A minibinder against an Alicyclobacillus thioesterase

The starting design is an 88-residue minibinder that pairs its fourth strand with an exposed strand of the target, a thioesterase from Alicyclobacillus, and lays its first helix alongside. All structures and outcomes here are computed predictions, untested by experiment.

Target sequence: MTTKTQIEILVRSTEIDVNGHVNNAKYLEYLEWGREDWYEQLGLDYQTLKDMDIVTVVAHISADYKAEAIQNDRLRIITWLDSVRNTSMTMKQTINNQHDVVVLEATVVIVTVSASSHEKIRVPDQIRSLV

Starting design: RLPRFWRVLRSALAYLRRLAERVLGATVRASVTIRERDGVTTATVRLFREDDDGSDDDEAVAFLVVVLVRDPDDGTESVRVTLRLRFR

Here is the predicted structure of the unmutated complex.
Amino acid sequence: MTTKTQIEILVRSTEIDVNGHVNNAKYLEYLEWGREDWYEQLGLDYQTLKDMDIVTVVAHISADYKAEAIQNDRLRIITWLDSVRNTSMTMKQTINNQHDVVVLEATVVIVTVSASSHEKIRVPDQIRSLV
Amino acid sequence: RLPRFWRVLRSALAYLRRLAERVLGATVRASVTIRERDGVTTATVRLFREDDDGSDDDEAVAFLVVVLVRDPDDGTESVRVTLRLRFR
């Protein structure tokens, strides 16, 4: 069974810089939205995690920008869990356009941290059991 | 003459600064080095807490590396962004 989740974003004029391309800051935001959806699908949204004294923090992103996107493109942000360590997990993400062209590929390392103490804590079993 | 590189660098730096300040609760400053060799352009950014005095003992709290590679055969460009937040 795949653990991949997907969101779709229609690129609107507010996403476009003066050069007619998606503002590059937006791609990192799209990735973040994809990860937020992934957490929500698990029932582990921000507030739920915070009630458990857990905050997830991005420790590392590697992103390869392979193509540009323009207004009216439909971008699919695909997110899945690649591996889990003691206090961190690695997620993979892609952004594809409506023609299945890869716009961006990313690897994201996320650390689980206590909201109250700011110390690293073990990745919760709800996530760990998925790999 | 590398507009995609600069757009990606500015965007990634803005994102990383926001992330680091949110996580650390402190304002940060950036040190940027850019090098180009053989069709590869690399920016290395180190972020420090604003109150650090810049001594060699100060540790960066976040890193950003942006690499642009231009294929000499067909002129295509690939850009890789790596960012890292240091935890204690």
């Amino acid at each position: 069974m795949t653990t991949k989740t997907q969101i779709e974003i229609l690129v609107r004029s507010t996403e476009i810089d003066v050069n007619g391309h998606v503002n590059n800051a937006k791609y990192l935001e799209y990735l973040e939205w994809g990860r937020e959806d992934w957490y929500e699908q698990l029932g582990l949204d921000y507030q739920t995690l915070k009630d458990m004294d857990i905050v997830t923090v991005v420790a590392h992103i590697s992103a390869d920008y392979k193509a540009e996107a323009i207004q009216n493109d439909r971008l699919r942000i695909i997110t899945w869990l690649d591996s889990v360590r003691n206090t961190s997990m690695t997620m993979k993400q892609t952004i594809n356009n409506q023609h299945d062209v890869v716009v961006l590929e990313a690897t994201v390392v996320i650390v689980t941290v206590s909201a109250s103490s700011h110390e690293k804590i073990r990745v919760p079993d709800q996530i760990r059991s998925l790999v | 003459r590398l507009p995609r590189f600069w757009r990606v660098l500015r965007s990634a730096l803005a994102y990383l600064r926001r992330l680091a300040e949110r996580v650390l609760g402190a304002t940060v400053r950036a040190s940027v080095t850019i090098r180009e060799r053989d069709g590869v352009t690399t920016a290395t950014v180190r972020l420090f807490r604003e109150d650090d005095d810049g001594s060699d003992d100060d540790e960066a709290v976040a890193f950003l590396v942006v690499v642009l590679v231009r294929d000499p055969d067909d002129g295509t460009e690939s850009v890789r962004v790596t960012l890292r937040l240091r935890f204690r």

Binder Val79, Val81, Leu83 and Leu85 make backbone hydrogen bonds with target Tyr65, Ala63, Ile61 and Ala59, respectively. At one end of this seam, binder Arg4 and Arg7 form salt bridges with target Glu68. At the other, binder Phe87 covers a largely nonpolar patch around target Val57.

Variant 1. Y15W, V79E and L85V replace a tyrosine resting on target Leu28 and strand residues paired with target Tyr65 and Ala59. Predicted binding is far weaker, and no reliable pose emerges. Extra bulk, a new charge or a shorter side chain could each be responsible.

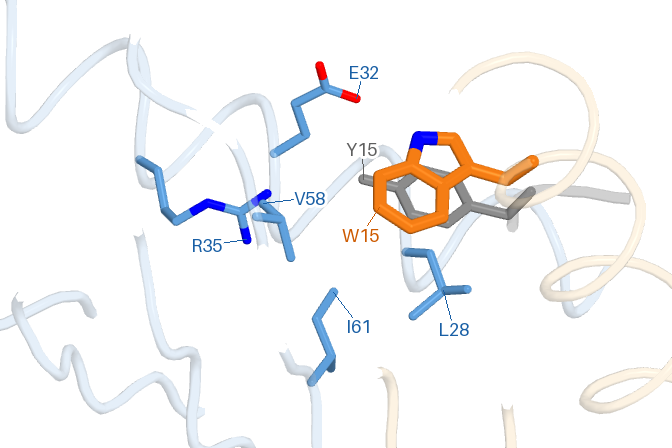
Y15W overlaid on the baseline pose near target Leu28, Glu32 and Ile61, with the old side chain gray, the new one orange and target residues blue. Throughout, dashed lines are the polar contacts of just the one model drawn; only those that persist from model to model count as bonds in the text.

Variant 2. L85A alone trims the leucine whose backbone pairs with target Ala59. It is predicted to impair binding severely, leaving the binder without a dependable placement. Alanine can make the same backbone bond, so the leucine side chain may help hold the strand in position.

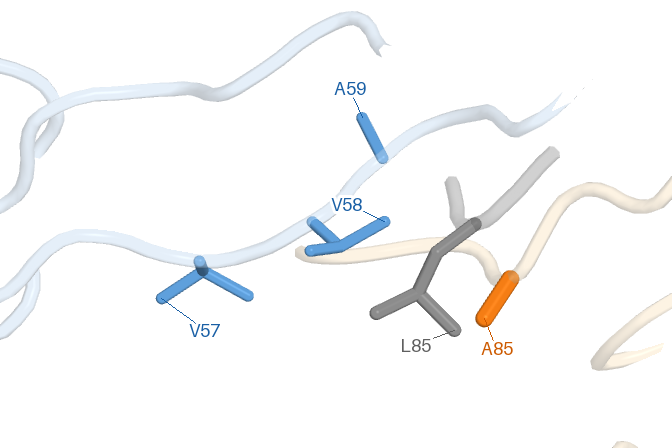
L85A beside target Val57, Val58 and Ala59.

Variant 3. R4K replaces the arginine that pairs with target Glu68, lies against target Tyr65 and hydrogen-bonds to its backbone. Predicted binding is essentially unchanged, and the baseline stays. Lysine keeps only the salt bridge, suggesting that charge is the main requirement here.

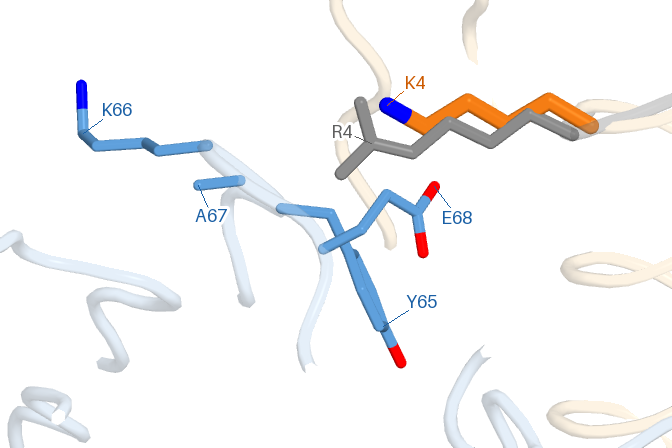
R4K near target Tyr65 and Glu68.

Variant 4. R4H, V79A and V81N alter three residues that contact target Tyr65, with the first also reaching target Glu68 and the last Ala63. The variant is predicted to bind far worse, and its pose is uncertain. Losing a positive charge and two nonpolar valines may undermine this end of the interface, though the effects cannot be separated.

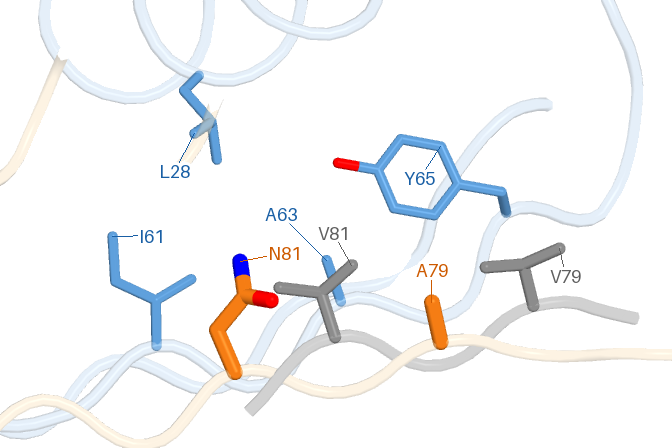
V81N and V79A with target Leu28, Ile61, Ala63 and Tyr65.

Variant 5. S11G removes a helix side chain that sits against target Asn24 and Ala25. It is predicted to improve binding and enters the baseline. Glycine only grazes those residues, but binder Tyr15 gains contact with target Glu29 and a hydrogen bond to Glu32, while binder Arg18 pairs with target Glu29. The helix probably settles more favorably, outweighing a lost salt bridge between binder Arg7 and target Asp17.

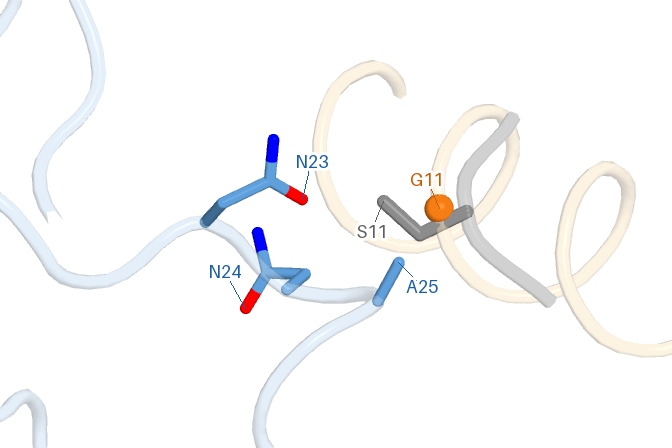
S11G facing target Asn23, Asn24 and Ala25.

Variant 6. R4E and R80K replace arginines paired with target Glu68 and Asp64, respectively. Predicted binding is weaker. Binder Lys80 keeps its salt bridge and Arg7 regains target Asp17, but binder Glu4 hardly reaches the target. Repulsion from target Glu68 is a plausible cause, although it is not isolated.

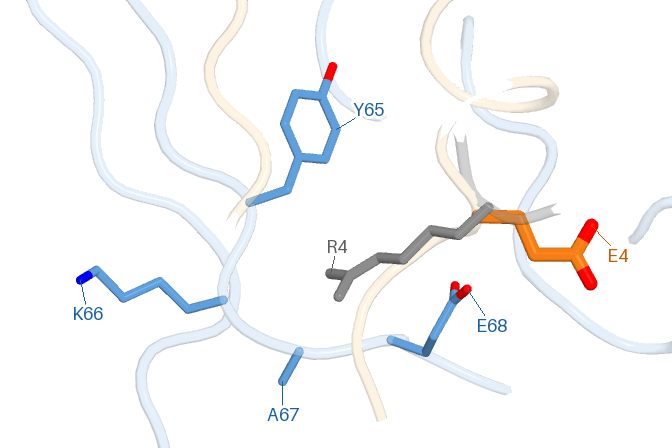
R4E near target Tyr65, Lys66 and Glu68.

Variant 7. V79L and T82D change a valine paired with the backbone of target Tyr65 and a threonine touching target His60. Predicted binding is stronger, and both are carried forward. Binder Leu79 adds packing against that tyrosine, while binder Asp82 hydrogen-bonds to target Ser62. The longer nonpolar reach, the new polar bond or both may account for the gain.

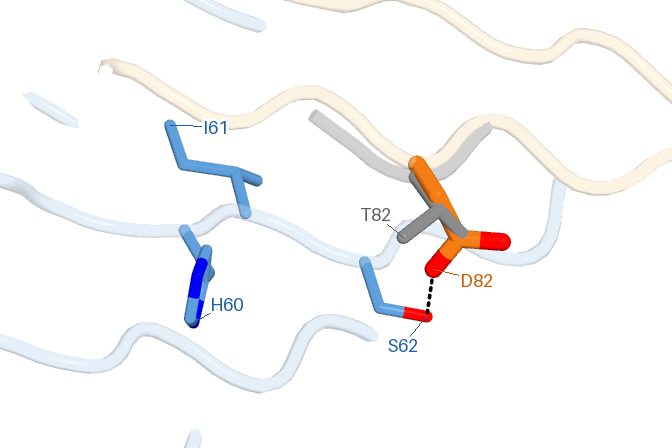
T82D alongside target His60, Ile61 and Ser62.

Variant 8. A12S, Y15F and R18D alter the helix, where alanine skims target Leu28, tyrosine contacts target Leu28, Glu29 and Glu32, and arginine pairs with target Glu29. Together they are predicted to impair binding. Serine bonds to target Asn24 and phenylalanine still packs, but the tyrosine's hydrogen bond disappears, as do the salt bridges from binder positions 18 and 22. The target's glutamates probably need donors and positive partners.

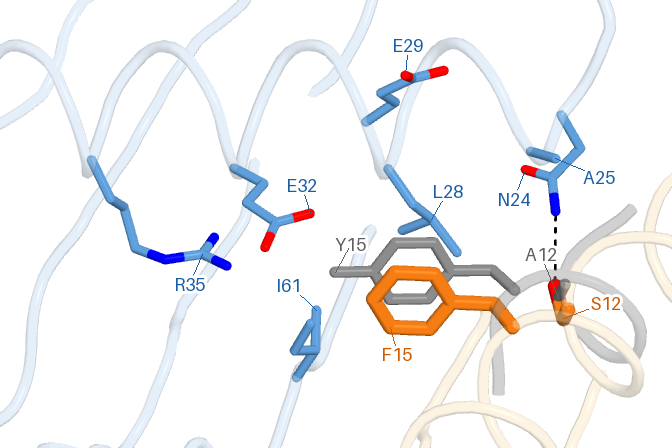
Y15F and A12S among target Asn24, Leu28, Glu29, Glu32 and Ile61.

Variant 9. F87W enlarges the loop residue lying on target Val57 and Val113. Predicted binding barely moves, so phenylalanine stays. Tryptophan keeps both contacts and reaches target Lys120, but the extra coverage seems to add little.

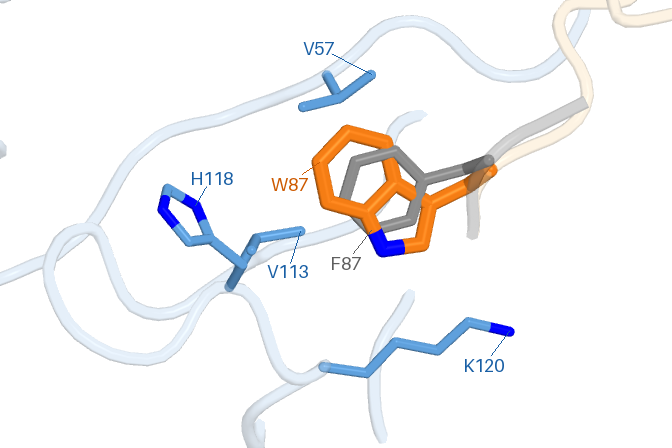
F87W near target Val57, Val113 and Lys120.

Variant 10. V81A shortens a strand residue that bonds to the backbone of target Ala63 and touches target Tyr65. This variant is predicted to bind better and becomes the baseline. Alanine keeps the backbone bond and gives up the tyrosine contact. The contacts do not explain the gain, though relief of crowding is possible.

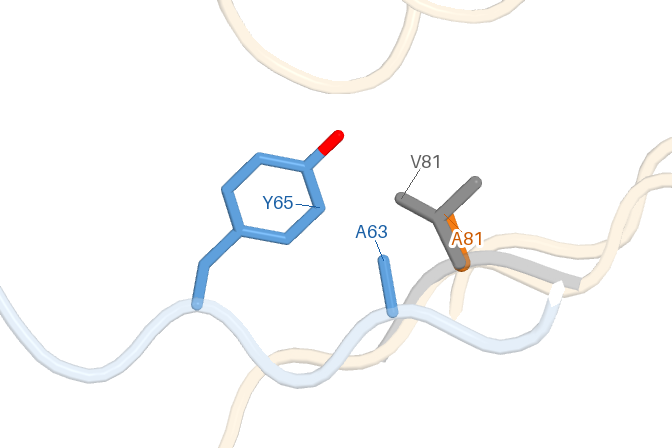
V81A beside target Ala63 and Tyr65.

Variant 11. F87L removes the ring that now covers target Val57, Val111 and Val113. Predicted binding holds level, and the substitution is not adopted. Leucine touches target Val57, Ala59 and Val111, suggesting that this patch accepts several large hydrophobic shapes.

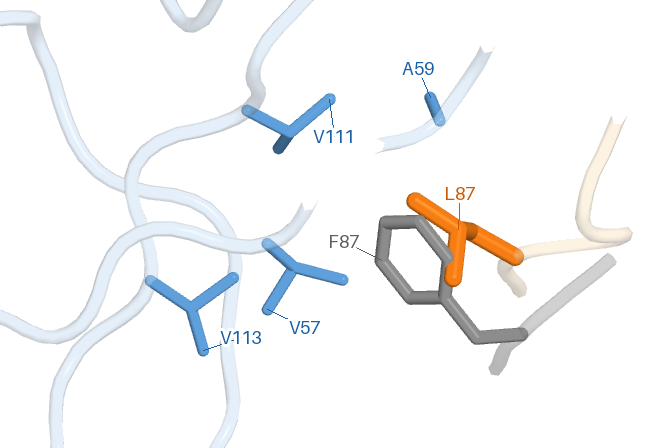
F87L over target Val57, Ala59, Val111 and Val113.

Variant 12. A14I enlarges a helix residue with no consistent target contact. There is no appreciable change in predicted binding, and alanine remains. Isoleucine reaches target Ala25 while binder Arg7 loses touch with target His21, perhaps an even trade.

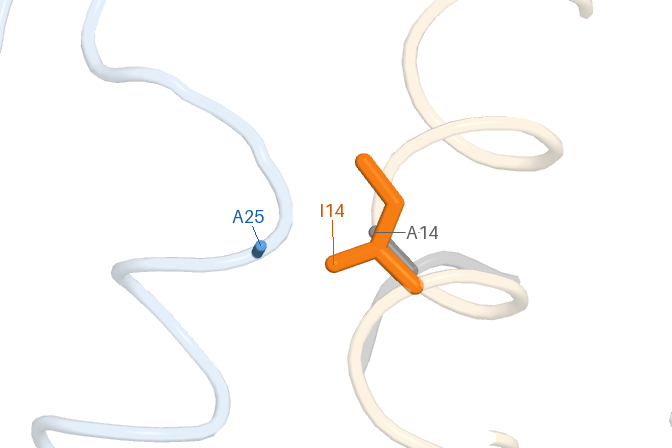
A14I next to target Ala25.

Variant 13. R84Q and L85K replace an arginine lying against target His60 and the leucine paired with target Ala59. The pair is predicted to impair binding. Both contacts survive, so they do not explain the loss. A charged lysine may suit the nonpolar surroundings poorly, consistent with the sensitivity of binder position 85 in variant 2.

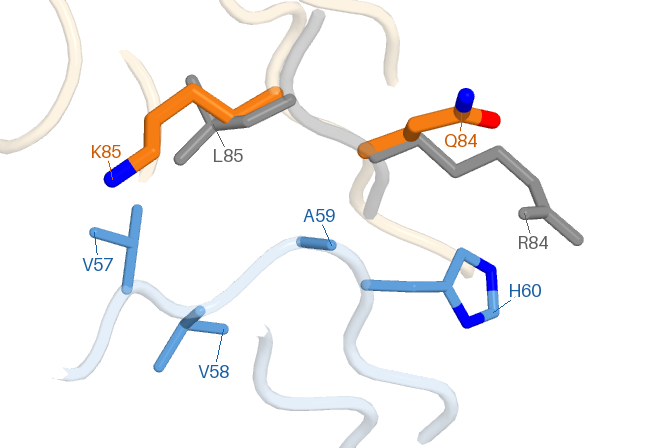
L85K and R84Q along target Val57 through His60.

Variant 14. V8I, R22E and R84W change a valine touching target Asn24 and Tyr65, an arginine paired with target Glu32, and another against target His60. Predicted binding is about the same, and none is kept. Isoleucine and tryptophan preserve their predecessors' contacts. Binder Glu22 disengages, but binder Arg18 switches from target Glu29 to Glu32, which may compensate.

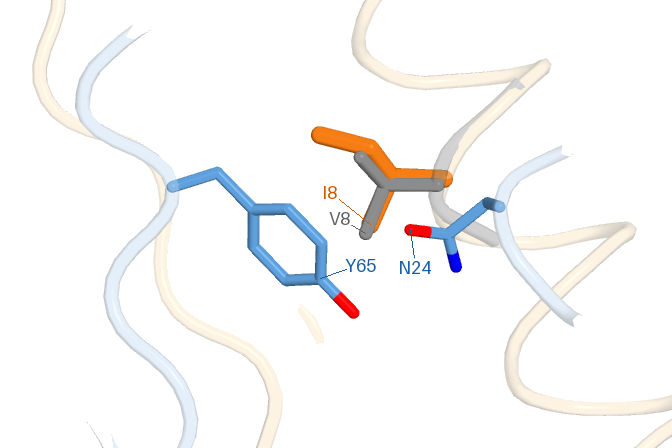
V8I with target Asn24 and Tyr65.

Variant 15. V23Y, R84Y and F87L replace a valine now lacking any lasting target contact, the arginine on target His60, and the phenylalanine on target Val57, Val111 and Val113. Predicted binding is stronger, and all three join the baseline. Binder Tyr23 reaches target Val57, binder Tyr84 keeps the histidine contact, and the leucine sits as in variant 11. Since F87L alone is neutral, the gain probably involves one or both tyrosines.

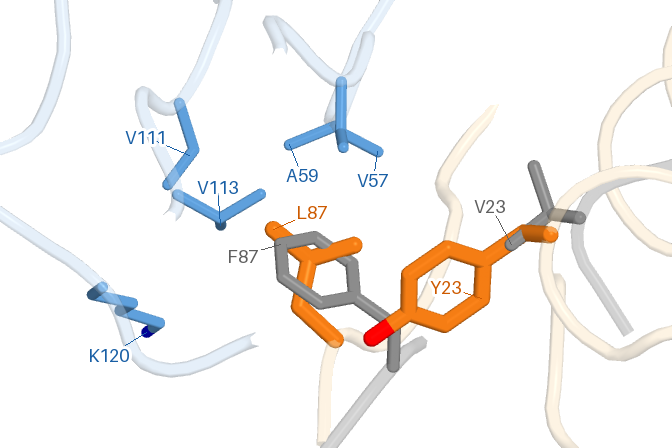
F87L and V23Y around target Val57, Ala59 and Val111.

Variant 16. V8K and A12I enlarge a valine resting on target Tyr65 and an alanine just brushing target Leu28. The variant is predicted to bind worse. Lysine pairs with target Glu68 and isoleucine meets target Asn24 and Tyr65, but binder Arg7 loses its salt bridge and binder Arg4 its bond to the target backbone. The new side chains may displace more useful interactions than they supply.

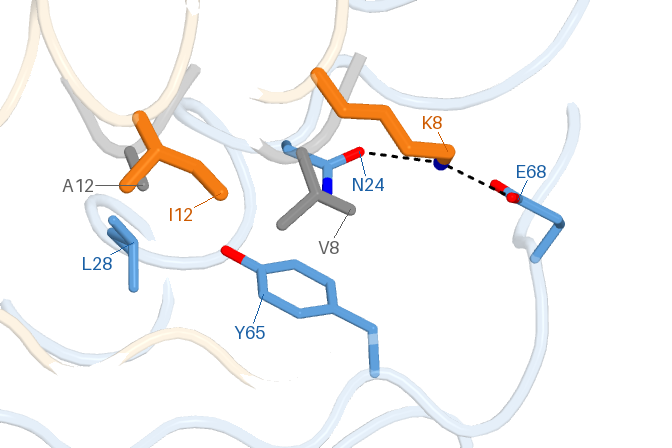
V8K and A12I near target Asn24, Leu28, Tyr65 and Glu68.

Variant 17. P3S replaces a proline near the start of the helix that makes no regular contact with the target. Predicted binding is similar, and proline stays. Serine makes none either, so the position appears peripheral.

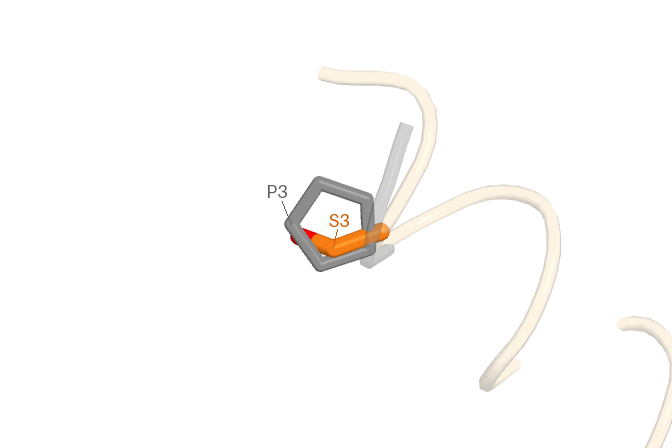
P3S, with no target residue near enough to show.

Variant 18. A81E puts a long, acidic side chain on the residue paired with target Ala63. Predicted binding is weaker. Glutamate keeps the backbone bond and adds packing and a hydrogen bond to target Tyr65. However, binder Arg4 loses its own bond to that residue, and binder Leu19 leaves target Val58. This fits a cramped site that tolerates bulk or charge poorly.

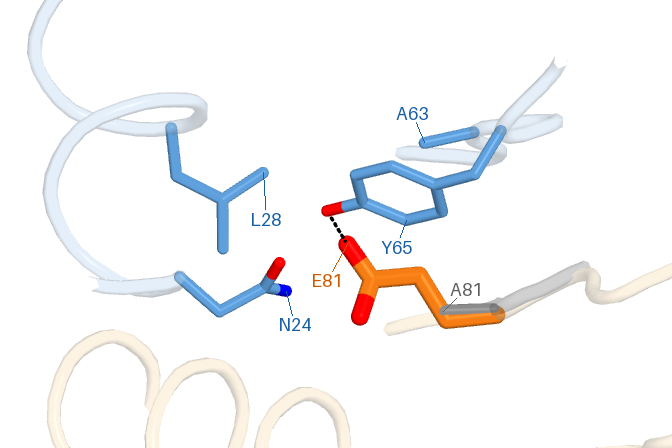
A81E among target Asn24, Leu28, Ala63 and Tyr65.

The best design overall is variant 15, which carries S11G, V23Y, V79L, V81A, T82D, R84Y and F87L. It is predicted to bind far better than the starting design, with a confidently modelled interface.

Final design: RLPRFWRVLRGALAYLRRLAERYLGATVRASVTIRERDGVTTATVRLFREDDDGSDDDEAVAFLVVVLVRDPDDGTESLRADLYLRLR

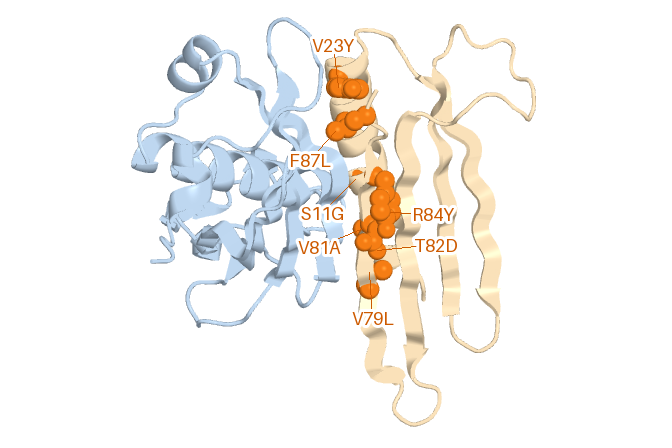
The final complex, with the target pale blue, the binder pale orange and side chains that differ from the start as orange spheres.

The predictions favor a binder that pairs positions 79, 81, 83 and 85 with the target strand from Ala59 to Tyr65. Side chains matter even where the contact is through the backbone: binder position 81 does best with alanine and 85 with leucine. Binder Leu79 and Asp82 help as a pair. The patch around target Val57 accepts leucine, phenylalanine or tryptophan at binder position 87, and tyrosines at 23 and 84 are favored in combination with that leucine.

On the binder helix, the predictions favor glycine at 11, positive residues at 4 and 7 facing target Glu68, and tyrosine at 15 with a nearby arginine facing target Glu32. The clearest things to avoid are alanine at binder position 85 and glutamate at 81. Combined substitutions also argue against an acid at 4, lysine at 85, enlarging 8 and 12 together, and stripping the partners of target Glu29 and Glu32.